A surface that mixes greasy side chains, the polar backbone of β-strands and scattered charges sets a binder a difficult chemical problem: it must cover the nonpolar parts without stranding the polar ones away from water and from partners. The surface here belongs to a PDDEXK nuclease domain-containing protein from Actinomycetes.

Target sequence: MDSDASERELEERLTLRVVETLRELGSGFSFVGRQVHFEVDGDDFYVDLLFFNWQQVRFVVVELKTTKFDPRDAGQLGFYVALVDEQMRIPELHASTVGILLVADKNETVVKYSLAGSKQPVAVSRYELSPADQAALPAEEALTRIAIDVAEND

Starting minibinder, 67 residues: MIRIDDRELIREAIRLAFEAAREPDERGDDSFVLVKVFSDGEIRAYIYTPEELRELAREFLRERRRQ

Structures and outcomes alike come from computer predictions of the interface, not from measurements. Each round alters the working design, the best so far, and substitutions carry forward only if they improve on it.

What does D30Q do in a binder loop? The starting design has no reliable placement on the target, so D30 has no contacts to assign. Predicted binding stays about the same, and the substitution is dropped. The placement remains uncertain with glutamine, which suggests that removing this one negative charge is not enough to define an interface.

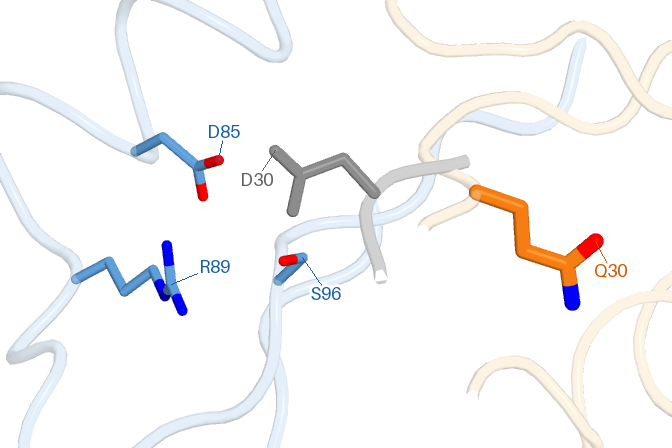
The binder's D30Q near target D85, R89 and S96, with the old side chain gray, the new one orange and target residues blue. Only one of the repeated predictions is pictured each time, with dashes for its possible hydrogen bonds; the description keeps to bonds found in a majority of the models.

How does V33L fare in the binder's first strand? V33 likewise has no dependable target partners. The modelled interaction is essentially unchanged, so valine stays. Leucine adds a carbon while remaining nonpolar, but the binder still finds no settled position, leaving no contacts to interpret.

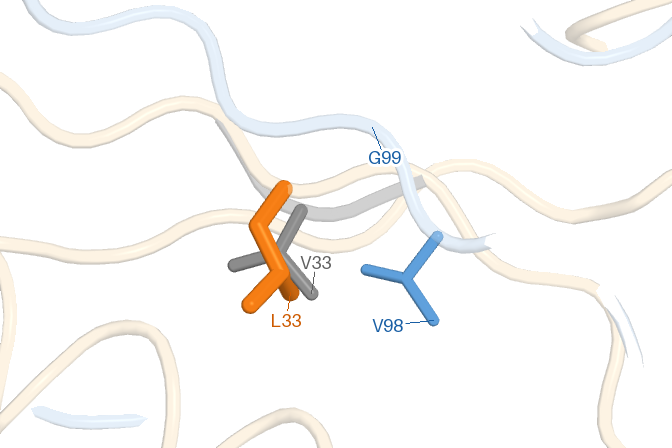
The binder's V33L beside target V98 and G99.

What happens with F18W/D29E, in the binder's first helix and a loop? Neither old residue can be placed against the target with confidence. The variant is predicted to bind better and becomes the working design. Its W18 lies against target F29, N53, Q56 and V60, while its E29 makes no consistent contact. Tryptophan's broad ring and polar NH plausibly suit this patch of nonpolar and amide side chains, although the round cannot divide the credit between the substitutions.

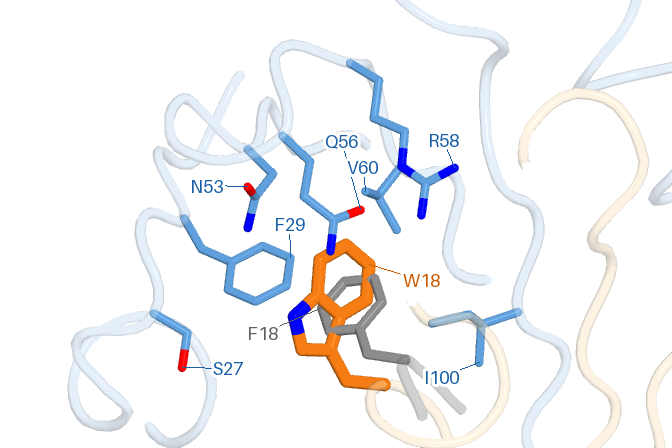
The binder's F18W among target F29, N53, Q56, R58 and V60.

Where does E12V/V35F lead? In the binder's first helix, E12 touches and hydrogen-bonds to target S125; in its first strand, V35 forms backbone hydrogen bonds with target L101 and V103. Predicted binding is much weaker, and both substitutions are discarded. The binder no longer has a reliable placement. Valine cannot supply glutamate's side-chain hydrogen bond, and phenylalanine may crowd the paired strands, so either could be responsible.

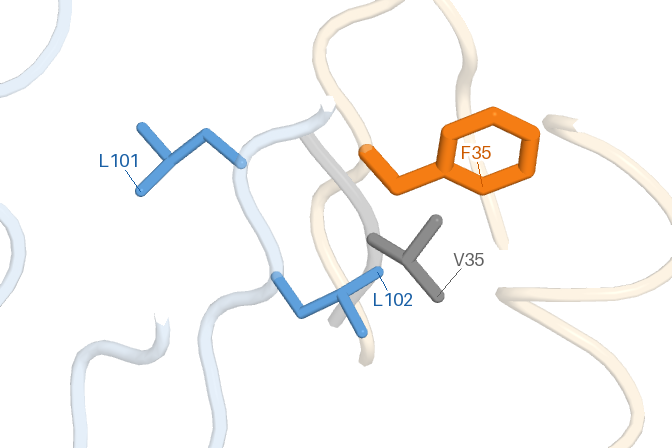
The binder's V35F beside target L101 and L102.

What comes of R7P/A20L, both in the first helix? Binder R7 sits near another positive charge, target R17, and binder A20 only grazes target V122. The modelled interaction gets much stronger, and both substitutions join the working design. P7 now rests against target R17 and L20 against target V122, although binder K36 loses contact with target L115. Proline, often tolerated at the start of a helix, probably relieves repulsion, while leucine seems to fill space that alanine leaves empty. Neither is tested alone.

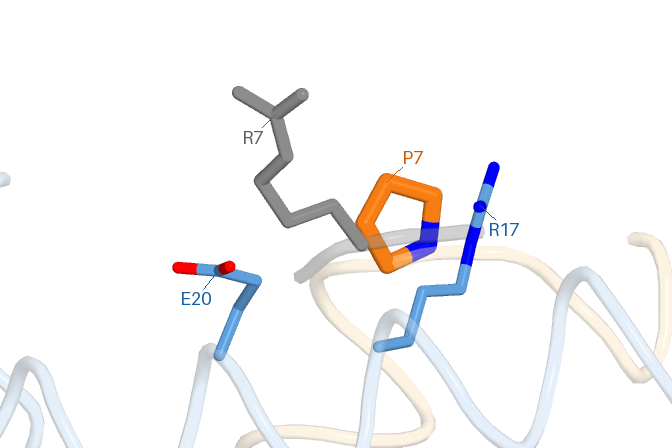
The binder's R7P near target R17 and E20.

How does the design respond to E12F/I43L? Binder E12 now only brushes target S125 and Y127, while I43, in the binder's second strand, packs against target S125 and pairs with its backbone. The variant is a far poorer predicted binder and is set aside. The binder shifts: F12 reaches target L129 and L137, and L43 keeps the backbone bond but loses the packing. Binder E8 and L16 also leave target Y127 and A123, respectively. The new nonpolar contacts may come at the expense of the wider fit.

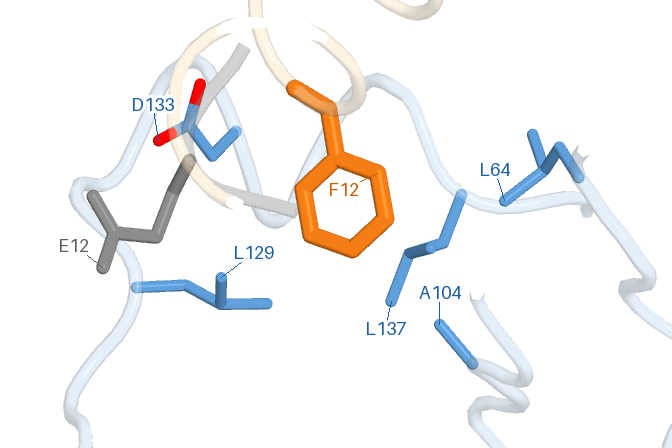
The binder's E12F near target L129, D133 and L137, with the old binder superimposed on the new pose.

What is the effect of L61M in the second helix? Binder L61 nestles against target F45 and F79. Predicted binding is about level, and the working design keeps leucine. Methionine touches the same two rings, suggesting that this aromatic patch accepts either a branched or a flexible nonpolar side chain of similar size.

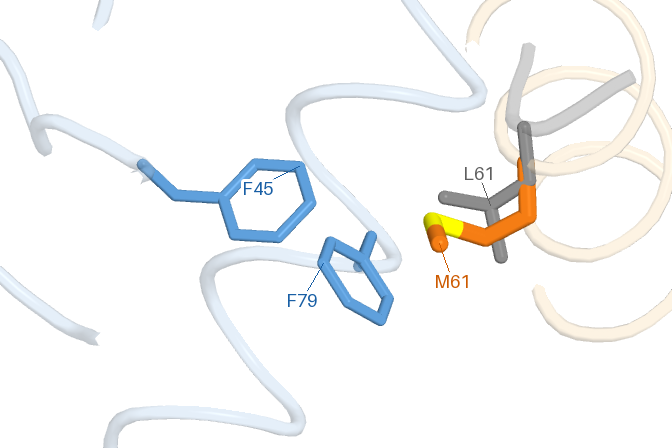
The binder's L61M against target F45 and F79.

What follows from D5N/E8D? In the binder's opening loop, D5 touches target L10 and L14, forms a salt bridge with R13 and makes a backbone hydrogen bond to R17. Binder E8 lies against target Y127. The modelled interaction gets weaker, so neither is kept. Of those loop contacts, N5 retains only target L14, while D8 still touches target Y127 and adds a hydrogen bond to it. Losing the salt bridge may outweigh that gain, though the two effects are not separated.

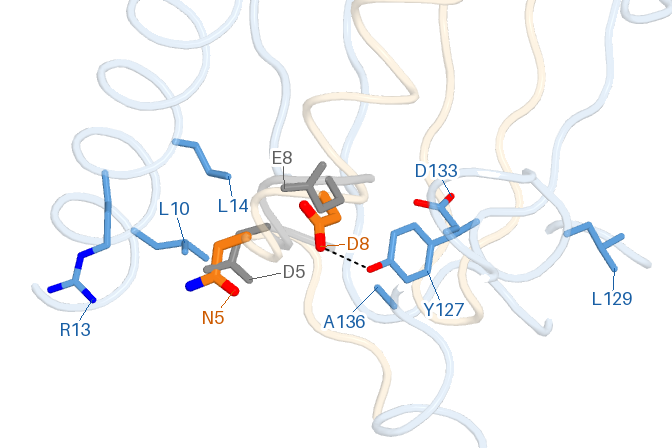
The binder's D5N/E8D with target L10, R13, L14 and Y127.

How does F38W play out in the first strand? Binder F38 leans on target E108. The variant is predicted to bind much worse, and phenylalanine stays. Despite its larger surface, W38 makes only glancing contact with target V111. The double ring probably cannot settle into the space that accommodates a single ring.

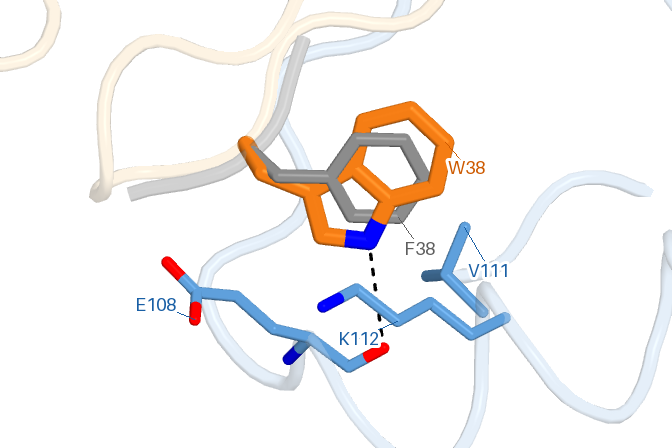
The binder's F38W near target E108, V111 and K112.

What does G41E bring to the second strand? Binder G41 pairs with target Y127 through a backbone hydrogen bond. Predicted binding is weaker, so glycine remains. E41 preserves that bond, and the contacts do not explain the decline. One possibility is that this position favors a backbone shape that glycine adopts more easily.

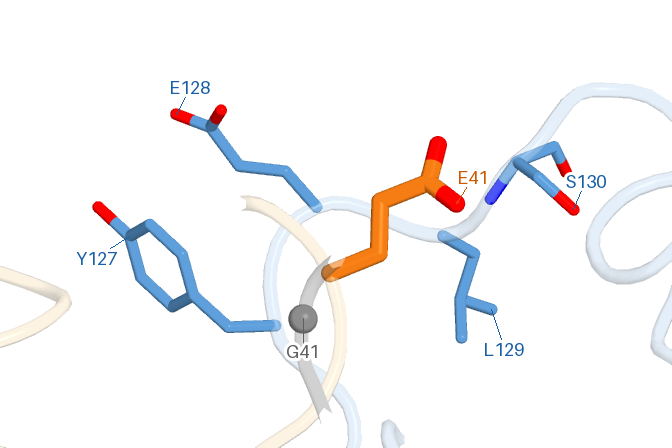
The binder's G41E beside target Y127, E128, L129 and S130.

And what of R44S, farther along that strand? Binder R44 lies against target V124. The result is a far better predicted binder, and it becomes the working design. S44 itself only skims target P121, A123 and V124, but the binder repositions. Its I4 gains target L102 and V103, and its P7 moves from target R17 to T21, while some other contacts lapse. Removing a long, charged side chain may let the whole binder seat more favorably, with benefits far from the substitution.

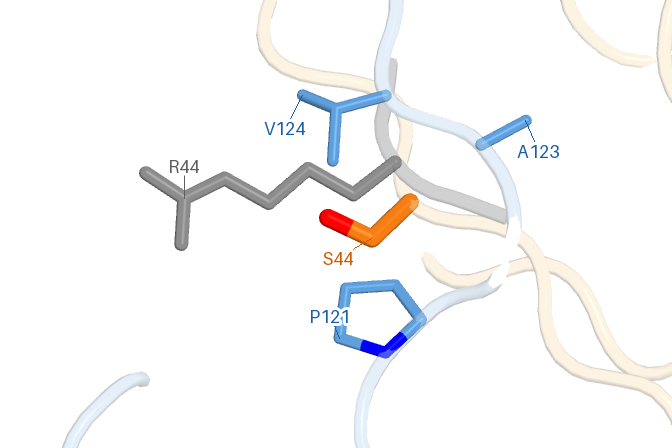
The binder's R44S near target P121, A123 and V124, with the old binder superimposed on the new pose.

How does I4W affect the opening loop? Binder I4 sits in a nonpolar cluster of target L14, L102, V103 and A104. The modelled interaction gets far weaker, and isoleucine is retained. In a shifted pose, W4 touches target A104 and K106 and misses the rest of the cluster. Tryptophan appears too bulky for a recess that suits a compact, branched side chain.

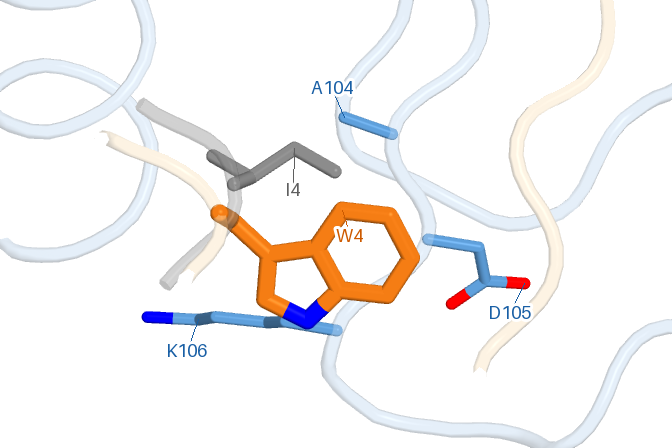
The binder's I4W near target A104, D105 and K106, with the old binder overlaid on the new pose.

What results from S44N/E52L? Binder S44 lightly touches target P121, A123 and V124, and binder E52, in the second helix, forms a salt bridge with target K119. Predicted binding is far weaker, and the pair is rejected. Neither new residue holds a steady contact, and the binder moves, losing packing against target Y127 and a hydrogen bond to target S125. The missing charge pair, the extra bulk at binder position 44, or both could account for this.

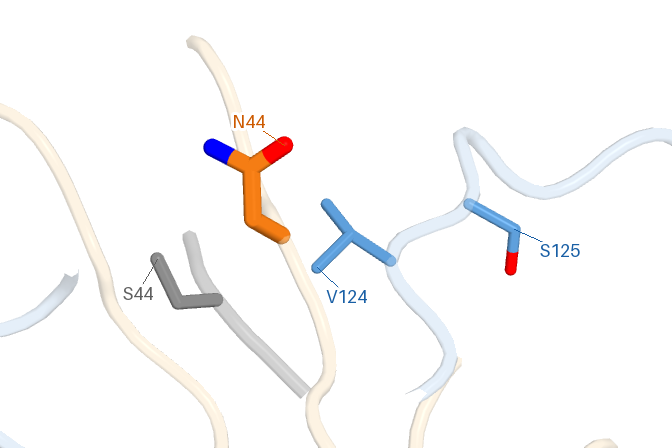
The binder's S44N near target V124 and S125, with the old binder overlaid on the new pose.

What does L16H do in the first helix? Binder L16 covers target A123. This variant is predicted to bind far worse and is not kept. With histidine, the binder has no trustworthy placement at all. A polar ring is probably a poor match for alanine's methyl group, which offers no hydrogen bond to replace those made with water.

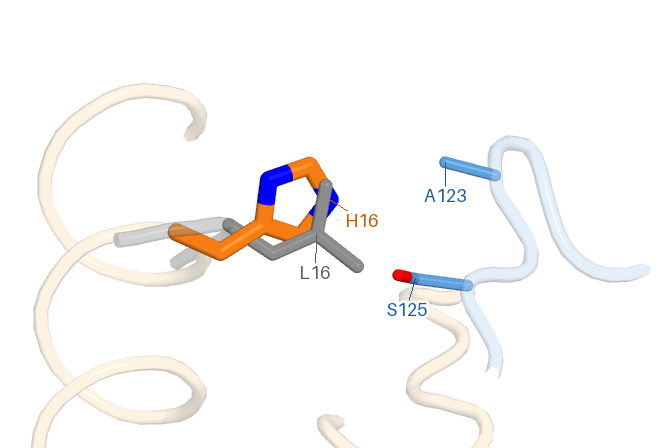
The binder's L16H near target A123 and S125, with the variant laid onto the earlier design's pose.

How does I10L fare in the same helix? Binder I10 fits against target T21 and L22. The modelled interaction gets much weaker, so isoleucine stays. Leucine meets target R17 and V18 instead, and as the binder shifts, its I4 loses target L102 and V103. These two side chains have the same atoms but branch differently, so shape seems to matter here beyond being nonpolar.

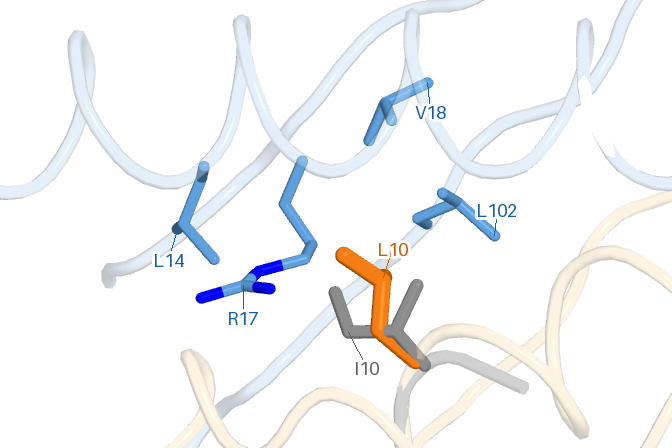
The binder's I10L among target L14, R17, V18 and L102, with the old binder superimposed on the new pose.

What about the combination M1G/I10L? Binder M1 makes slight contact with target L129, and binder I10 again starts against target T21 and L22. Predicted binding is much weaker than for the working design, and both are dropped. G1 has no stable partner, while leucine again lands on target R17 and V18 in a displaced pose. Since I10L alone causes a large decline, it probably suffices to explain this one.

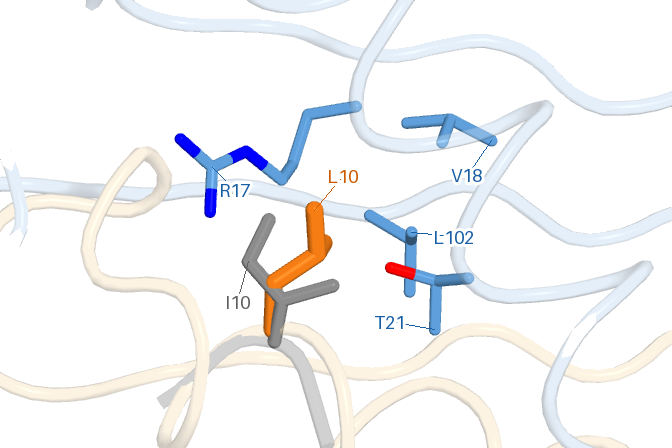
The binder's I10L among target R17, V18, T21 and L102, with the old binder overlaid on the new pose.

Where does F32L/F60Y take the design? In the binder's first strand, F32 touches target D85 and S96; in its second helix, F60 contacts target F45, G75, Q76 and F79. The variant is a much poorer predicted binder, so both phenylalanines remain. The pose changes, with L32 meeting target L77 instead and Y60 losing target F45. Leucine lacks a flat aromatic face, and tyrosine adds a hydroxyl that is costly to bury; either may disturb the fit.

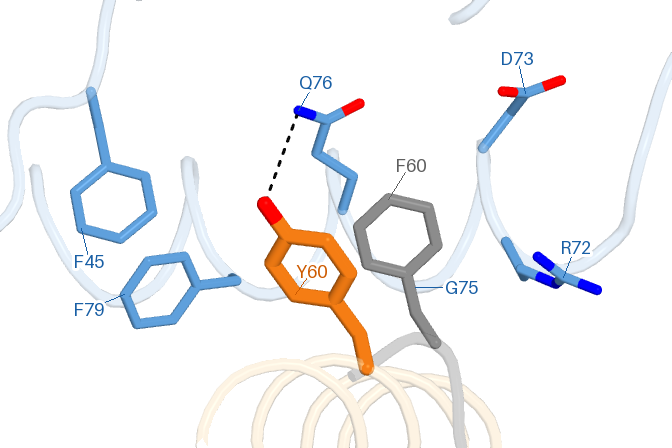
The binder's F60Y among target F45, G75, Q76 and F79.

What happens with V37L/D40W? Binder V37 pairs with the backbone of target L101 and V103 and touches L102. In the following binder loop, D40 forms salt bridges with target K112 and R126, while lying against the similarly charged target E108. The modelled interaction gets far weaker, and neither substitution is adopted. As the binder shifts, L37 keeps the bond to target V103, loses that to L101 and trades L102 for A104. W40 touches target E108, K112, L137 and L143, but this packing apparently cannot make up for the lost salt bridges and strand pairing.

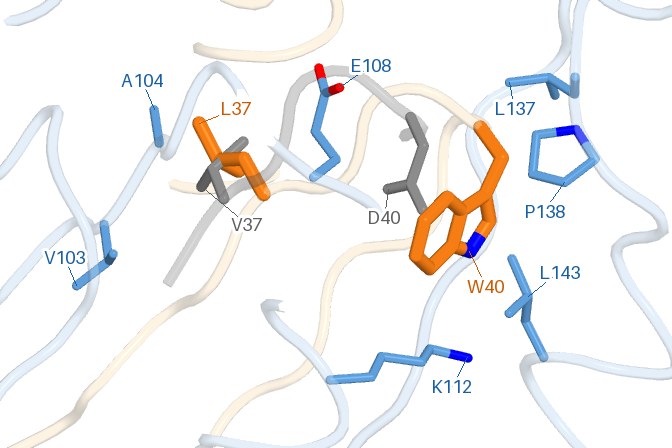
The binder's V37L/D40W near target V103, A104, E108, K112, L137 and L143, with the old binder overlaid on the new pose.

The best design overall carries R7P/F18W/A20L/D29E/R44S. It is predicted to bind far better than the start, with a confidently modelled interface.

Final sequence: MIRIDDPELIREAIRLAWELAREPDERGEDSFVLVKVFSDGEISAYIYTPEELRELAREFLRERRRQ

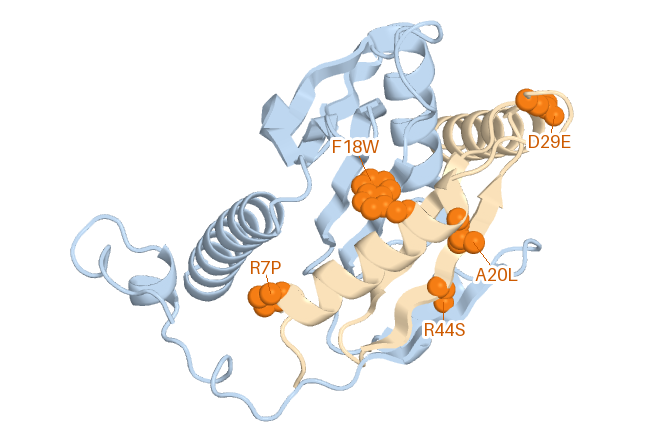
The whole final complex, with the target pale blue, the binder pale orange and side chains that differ from the start as orange spheres.

For this target, the predictions favor a binder built around strand pairing. Binder V33, V35, V37 and S39 bond along the backbone of target G99, L101 and V103, while binder G41, I43 and A45 follow the target stretch from V122 to Y127. Small side chains do best at binder positions 41 and 44.

Around those strands, the predictions favor closely fitted nonpolar groups: binder I4 against target L14 and L102, I10 against T21 and L22, L16 against A123, and L20 against V122. Binder W18 covers the patch around target F29, and binder F38 meets target V103 and L115. Target F45 and F79 take binder F60 together with either leucine or methionine at position 61. The preferred design also places the uncharged P7 where an arginine faced target R17, and matches binder acids to target bases: D5 to R17, D40 and E42 to K112 and R126, and E52 to K119.

The predictions argue against tryptophan at binder positions 4 and 38, leucine at 10, histidine at 16 and glutamate at 41. Less directly, since the evidence comes from paired substitutions, they also discourage giving up salt bridges or backbone pairing in exchange for more nonpolar bulk.